Designing an antibody against a bacterial DapH/DapD/GlmU-related protein

The site on this bacterial DapH/DapD/GlmU-related protein poses a mixed chemical problem. Its strands and loops present small hydrophobic side chains alongside polar backbone groups, so a binder must cover the former without stranding the latter away from water. All structures and binding outcomes described here are computed, and none has been measured.

The target sequence, possibly a single domain, is: SGHPIDFERRNQGLEYAYPIVVGDNVWIGAGVQVMPGVTIGSNVVIGSGSIVTKNIPSNSVAVGNPCKVIRQITDDDRRKNWDR

The starting antibody Fv is: VH: EVQLVESGAEVKKPGASVKVSCKASGYTFTKYPMHWVRQAPGQRLEWMGWIFAKSGRTKYSQKFQDRVTITRDTSASTAYMELSSLRSEDTAIYYCARLNFTLLPSGITPGGPYLDYWGQGTLVTVSS VL: QSALTQPASVSGSPGQSITISCTGTSSDVGDPFFVSWFQQHPGKAPKLMLYDVSKRPSGVSSRFSGSKSGNTASLTISGLQAEDEADYYCSSLLNYFTFVFGGGTKLTVL

The predicted pose of the binder on its target:
């Protein structure tokens, strides 16, 4: 799955804290912060700059601070180009 | 194949402690958290806590945090749950269960976390 | 304590379909997330049947399916068989990999 480089660097050392779990096919925008112990499901888009403090269910588009699900990802969404 | 084998049944008096073991095989013990879940007769499953086998870090249910200690011995691939100050309402079957995920060097673990393999259960009876 | 609510019992005849519900009923739990379903026969450990709402682990029959609408997750068993008679528990994953379990549903196959 796709996720930005600073997300990966920010997660360094999480094996000594509460790890973060990310499912398959997850797109994480730039500058997203994910709190320790959070699970992000599969088929998820996290908008840039979001602060993820709670679990994000599969098939979701989520944004904000705190990050909240704003809609579900559907089959129509998966067929469309997402050149936002 | 993944197996979790727990220690045998225990009979305890109120005020005592019990320590249940859970020996894991068929996977890399240090890569997965181990959870403890209990079930009193005729009652629901009740989550007690977990340990991350590599670091020894734990998280406890608020209900049990003053009485439960979860530990492990990585050389023996064994997790332990100790419950102190036992009461009659602690009579239950105690299960260990593996949390399915692996920790990658990036700190991100692909896949979802779920309790995929369970021990056979250890009956602890607390009677006066 | 926060709980997931399940019906105490459901019943069905061989070959029919049945559905077991699991509803988040507390602001502490909210909507159930990353719902798993467990089957438990008497005297046995729970067995994982579904995870992440609808995914089946290897070896679990496609007769077991799952869905979620709002704060209610559902387990559906189609083509009901005698060996499906068991207790069924849902669980929801909270932060820090903690779990809450439903109260369980006894399925009787008549």

HC and LC denote the antibody's heavy and light chains, each numbered sequentially rather than by an antibody scheme. Every round modifies the incumbent, the best design so far, and is judged against it.

What happens with HC F52I/P113N, given that Phe52 in CDR-H2 has no steady target contact and Pro113 in CDR-H3 rests on target Thr39? The variant scores far below the incumbent and cannot be placed reliably on the target. Losing proline's packing and rigidity may matter, but the two substitutions cannot be separated.

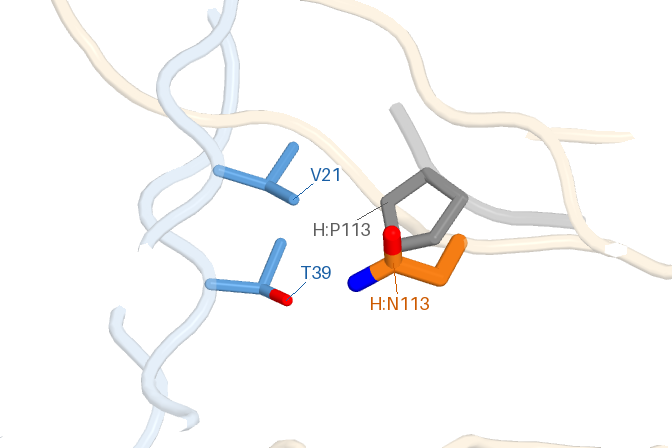
HC P113N near target Val21 and Thr39, overlaid on the earlier pose, with the old side chain gray, the new one orange and target residues blue. Only one of the repeated predictions is pictured each time, with dashes for its possible hydrogen bonds; the text follows the consensus of the predictions, so the two can differ.

HC Leu103, in CDR-H3, only grazes target Pro19, so how does L103Q fare? Predicted affinity falls sharply, and no dependable pose emerges. So faint a contact does not explain the loss; perhaps the hydrophobic leucine supports the loop's own shape.

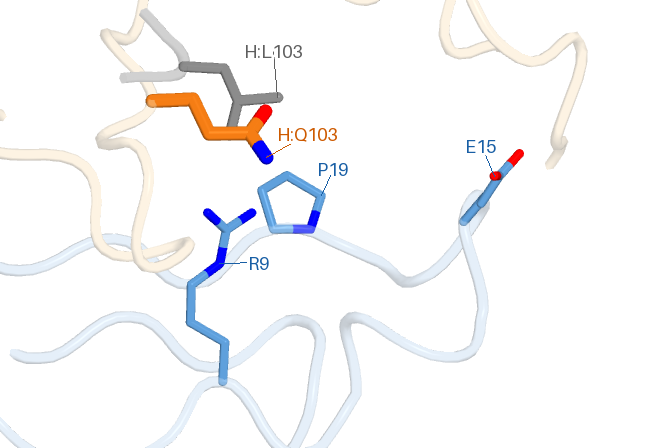
HC L103Q with target Arg9, Glu15 and Pro19.

LC Phe34, in CDR-L1, lies against target Thr39, Gly41 and Asn55. What does F34L do? It is inferior by the score, with an uncertain placement. Leucine remains hydrophobic but probably cannot cover this patch as the flat phenyl ring does.

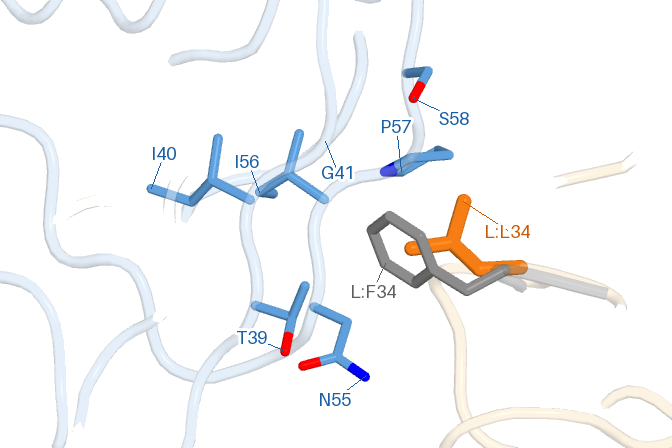
LC F34L overlaid on the earlier pose, near target Thr39, Gly41 and Asn55.

What follows from HC S55N, at a CDR-H2 serine that brushes target Glu15? The score is essentially level, and the incumbent stays. Asparagine makes no lasting contact, suggesting that either small polar residue suits this peripheral spot.

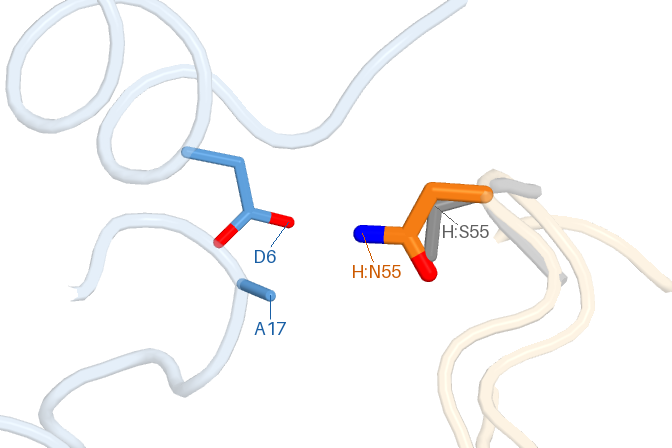
HC S55N near target Asp6 and Ala17, with the old binder overlaid on the new pose.

HC Arg57, in CDR-H2, hydrogen-bonds to the backbone of target Tyr16 and leans on Tyr18, while HC Gly111 in CDR-H3 has no steady partner. How does R57T/G111I compare? It scores far lower, and its binding mode is unresolved. Threonine lacks arginine's reach and isoleucine restricts a flexible backbone, so either could be responsible.

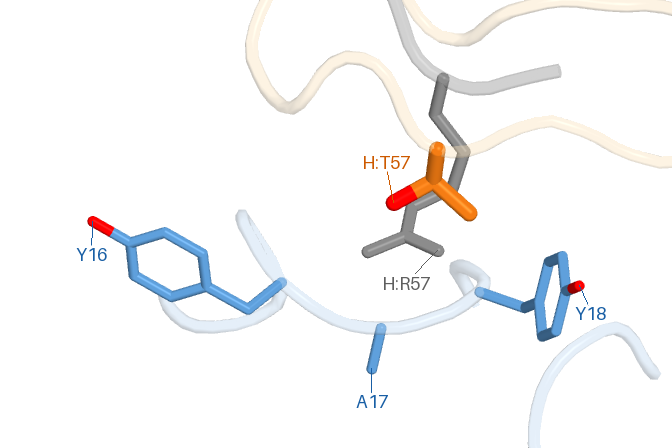
HC R57T with target Tyr16, Ala17 and Tyr18.

In CDR-H3, HC Thr109 packs against target Val21, and HC Pro113 against Thr39. What comes of T109I/P113N? Predicted affinity drops steeply, leaving no trustworthy pose. Both variants containing P113N lose heavily, which casts suspicion on it without isolating it.

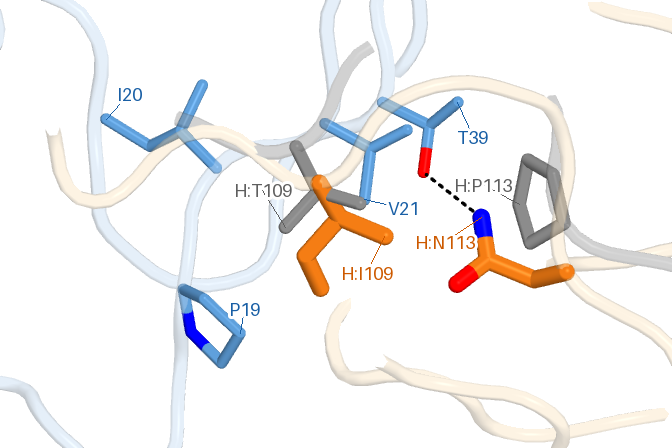
HC T109I/P113N with target Pro19, Ile20, Val21 and Thr39.

LC Asp52, in CDR-L2, hydrogen-bonds to target Ser58. Where does D52S land? It scores below the incumbent, and its position on the target is unclear. Serine is shorter and uncharged, so it is probably a poorer partner for Ser58 than the carboxylate.

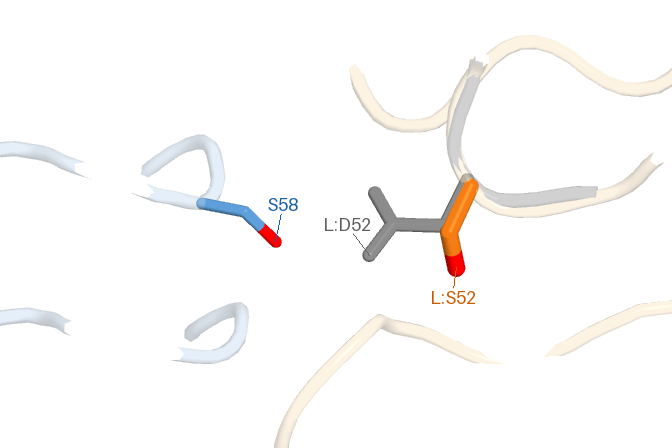
LC D52S overlaid on the earlier pose beside target Ser58.

What is the effect of LC F97Y, where the CDR-L3 phenylalanine sits on target Pro19, Val21 and Gly37? Predicted affinity falls, and the complex is not modelled with confidence. The added hydroxyl may be crowded, or lack a hydrogen-bond partner, on this nonpolar patch.

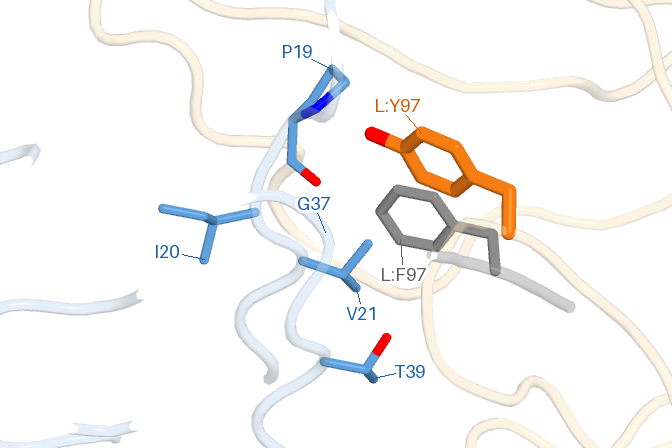
LC F97Y with target Pro19, Val21, Gly37 and their neighbors.

How does HC R57Y/LC F97Y perform, replacing both the arginine that meets target Tyr16 and Tyr18 and that same phenylalanine? It is far inferior by the score, with no reliable pose. Since F97Y alone costs less, R57Y appears to add to the loss, perhaps because a rigid ring cannot copy arginine's long, flexible hydrogen-bond donor.

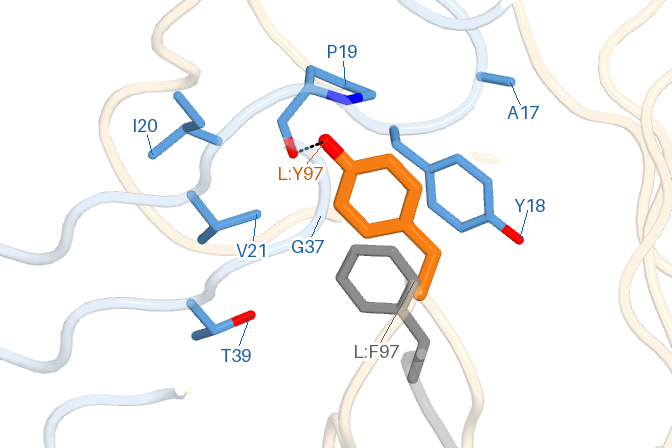
LC F97Y amid target residues including Tyr18, Pro19, Val21 and Gly37.

HC Pro113 touches target Thr39, and LC Phe33 in CDR-L1 lies on target Pro57. What results from HC P113L/LC F33L? The pair scores far below the incumbent and finds no convincing placement. Aromatic rings pack well against proline, and proline itself braces a loop, so either loss could matter.

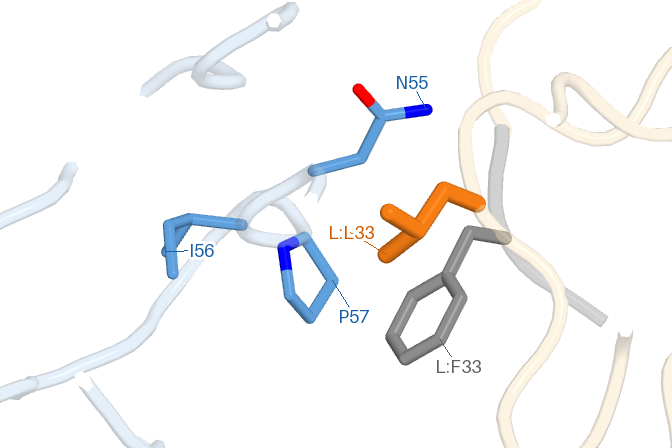
LC F33L overlaid on the earlier pose near target Asn55, Ile56 and Pro57.

What about HC K54R/LC F34Y, changing a CDR-H2 lysine without a steady contact and the ring covering target Thr39, Gly41 and Asn55? Predicted affinity falls, and the pose is uncertain. Together with F34L, this hints that the site fits phenylalanine closely, although K54R may contribute.

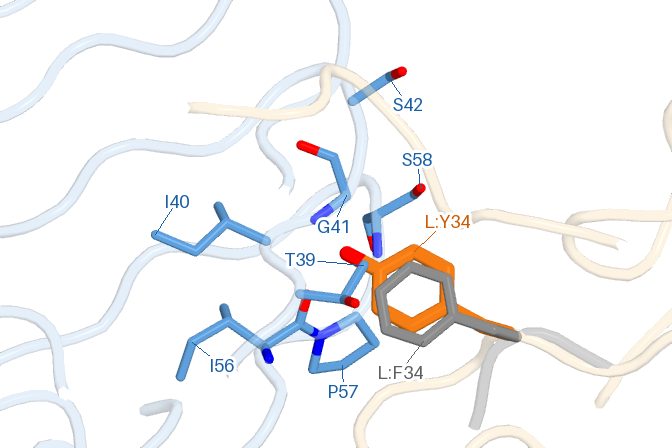
LC F34Y overlaid on the earlier pose among target residues including Thr39, Gly41 and Pro57.

LC Asn95, in CDR-L3, hydrogen-bonds to the backbone of target Thr53 and Asn55. How does N95D fare? It scores far lower, with no well-defined complex. Aspartate keeps the shape but loses the amide donor, and probably brings a negative charge up against backbone carbonyls.

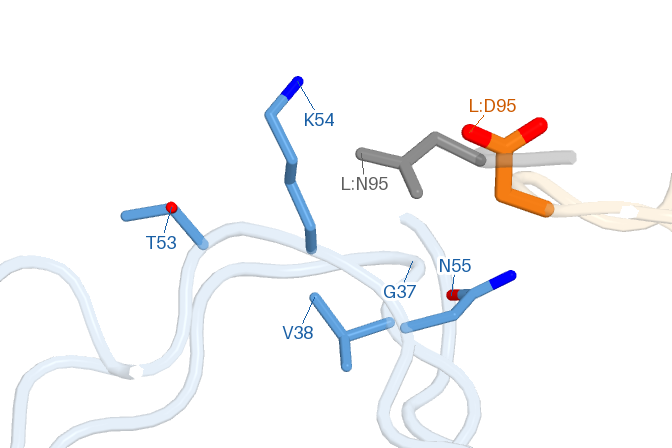
LC N95D with target Gly37, Val38, Thr53, Lys54 and Asn55.

HC Phe101, in CDR-H3, packs against target Pro19 and Val21. What does F101M bring? Predicted affinity rises, and this variant becomes the incumbent. Methionine retains the Val21 contact, HC Phe52 now settles on Pro19, and HC Gly107 forms a backbone-to-backbone hydrogen bond with target Ile20. The slimmer, more flexible side chain seems to let its neighbors approach the target.

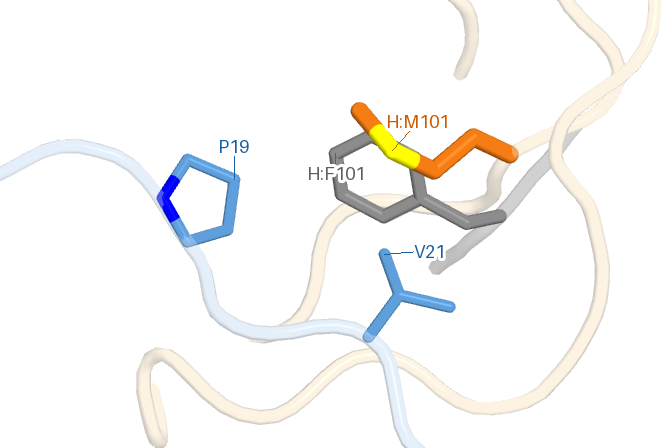
HC F101M with target Pro19 and Val21.

HC Pro110 in CDR-H3 skims target Val22, while LC Tyr96 in CDR-L3 packs on target Tyr18 and Gly37 and bonds backbone to backbone with Gly37. How does HC P110V/LC Y96G compare? It is inferior by the score, so F101M alone is carried forward. The pose shifts, with Val110 still skimming Val22 and Gly96 merely grazing Pro19. HC Trp50 and Arg57 leave Tyr18, and HC Phe52 leaves Pro19.

In exchange, HC Ile108 meets target Ile20, HC Gly111 makes a backbone hydrogen bond with Val22, and LC Phe34 reaches Gly23. These gains apparently cannot offset the lost packing around Tyr18. Removing the tyrosine ring is the likelier cause, though it is not tested alone.

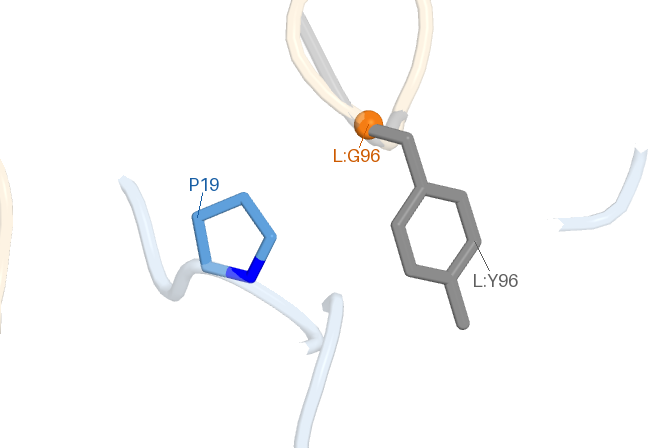
LC Y96G near target Pro19, with the old binder overlaid on the new pose.

In CDR-H3, HC Pro105 has no steady contact and HC Gly112 scarcely reaches target Val21. What does P105G/G112L do? It scores above the incumbent and replaces it, keeping F101M. Gly105 makes no steady contact either, but Leu112 packs on target Gly41, HC Pro113 gains Val21, and HC Gly111 pairs its backbone with Val22. Leucine plausibly fills space over the target glycine, while removing proline may help the loop settle; neither substitution can take sole credit.

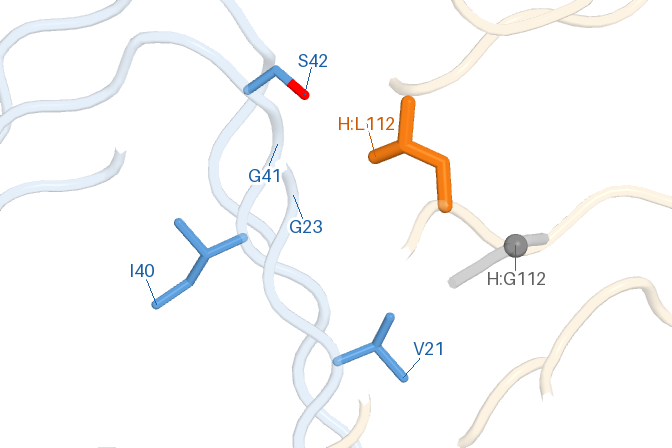
HC G112L with target Val21, Gly23, Ile40, Gly41 and Ser42.

HC Gly105 has no steady partner on the target, so what does G105R change? Predicted affinity holds about even, and the incumbent remains. Arginine finds no lasting contact either, suggesting that this position has room for very different side chains.

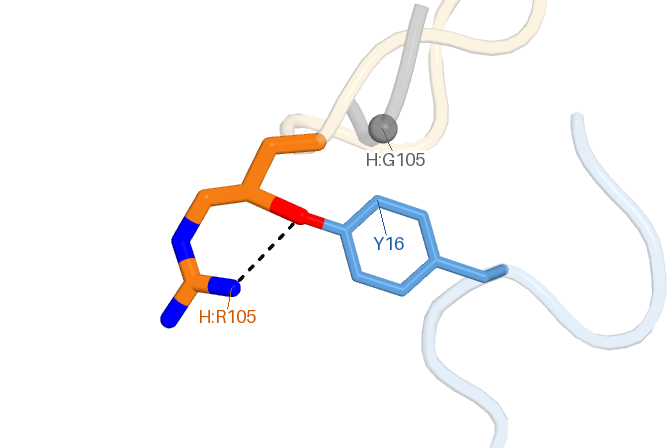
HC G105R with target Tyr16.

The best design overall carries HC F101M/P105G/G112L. It scores far above the starting antibody, and its interface is predicted with moderate confidence.

Its sequence is: VH: EVQLVESGAEVKKPGASVKVSCKASGYTFTKYPMHWVRQAPGQRLEWMGWIFAKSGRTKYSQKFQDRVTITRDTSASTAYMELSSLRSEDTAIYYCARLNMTLLGSGITPGLPYLDYWGQGTLVTVSS VL: QSALTQPASVSGSPGQSITISCTGTSSDVGDPFFVSWFQQHPGKAPKLMLYDVSKRPSGVSSRFSGSKSGNTASLTISGLQAEDEADYYCSSLLNYFTFVFGGGTKLTVL

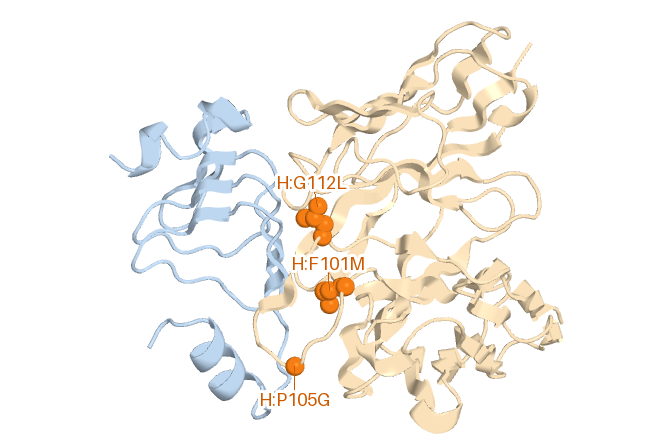
The whole final complex, with the target pale blue, the binder pale orange and side chains that differ from the start as orange spheres.

For this target, the predictions favor a CDR-H3 that pairs its backbone with the strand at target Ile20 and Val22, here through HC Gly107, Thr109 and Gly111. Around it they favor flexible, hydrophobic HC Met101 on Val21, and a loop with HC Leu112 over Gly41 and Pro113 against Val21 and Thr39. Target Tyr18 is covered by HC Trp50, HC Arg57 and LC Tyr96, and Pro19 by HC Phe52 and LC Phe97.

On the light chain, they favor phenylalanine at 34 and 97, probably an aromatic ring at 33 against target Pro57, a carboxylate at 52 for Ser58, and a neutral amide at 95 for the Thr53 and Asn55 backbone. They disfavor a negative charge at LC 95, a hydroxyl on LC Phe97, shorter side chains at LC 34 or 52, and glutamine in place of HC Leu103. Replacing HC Arg57, HC Pro113 or LC Tyr96 also looks risky, though that evidence comes from paired substitutions. HC 55 and 105 appear to offer the most freedom.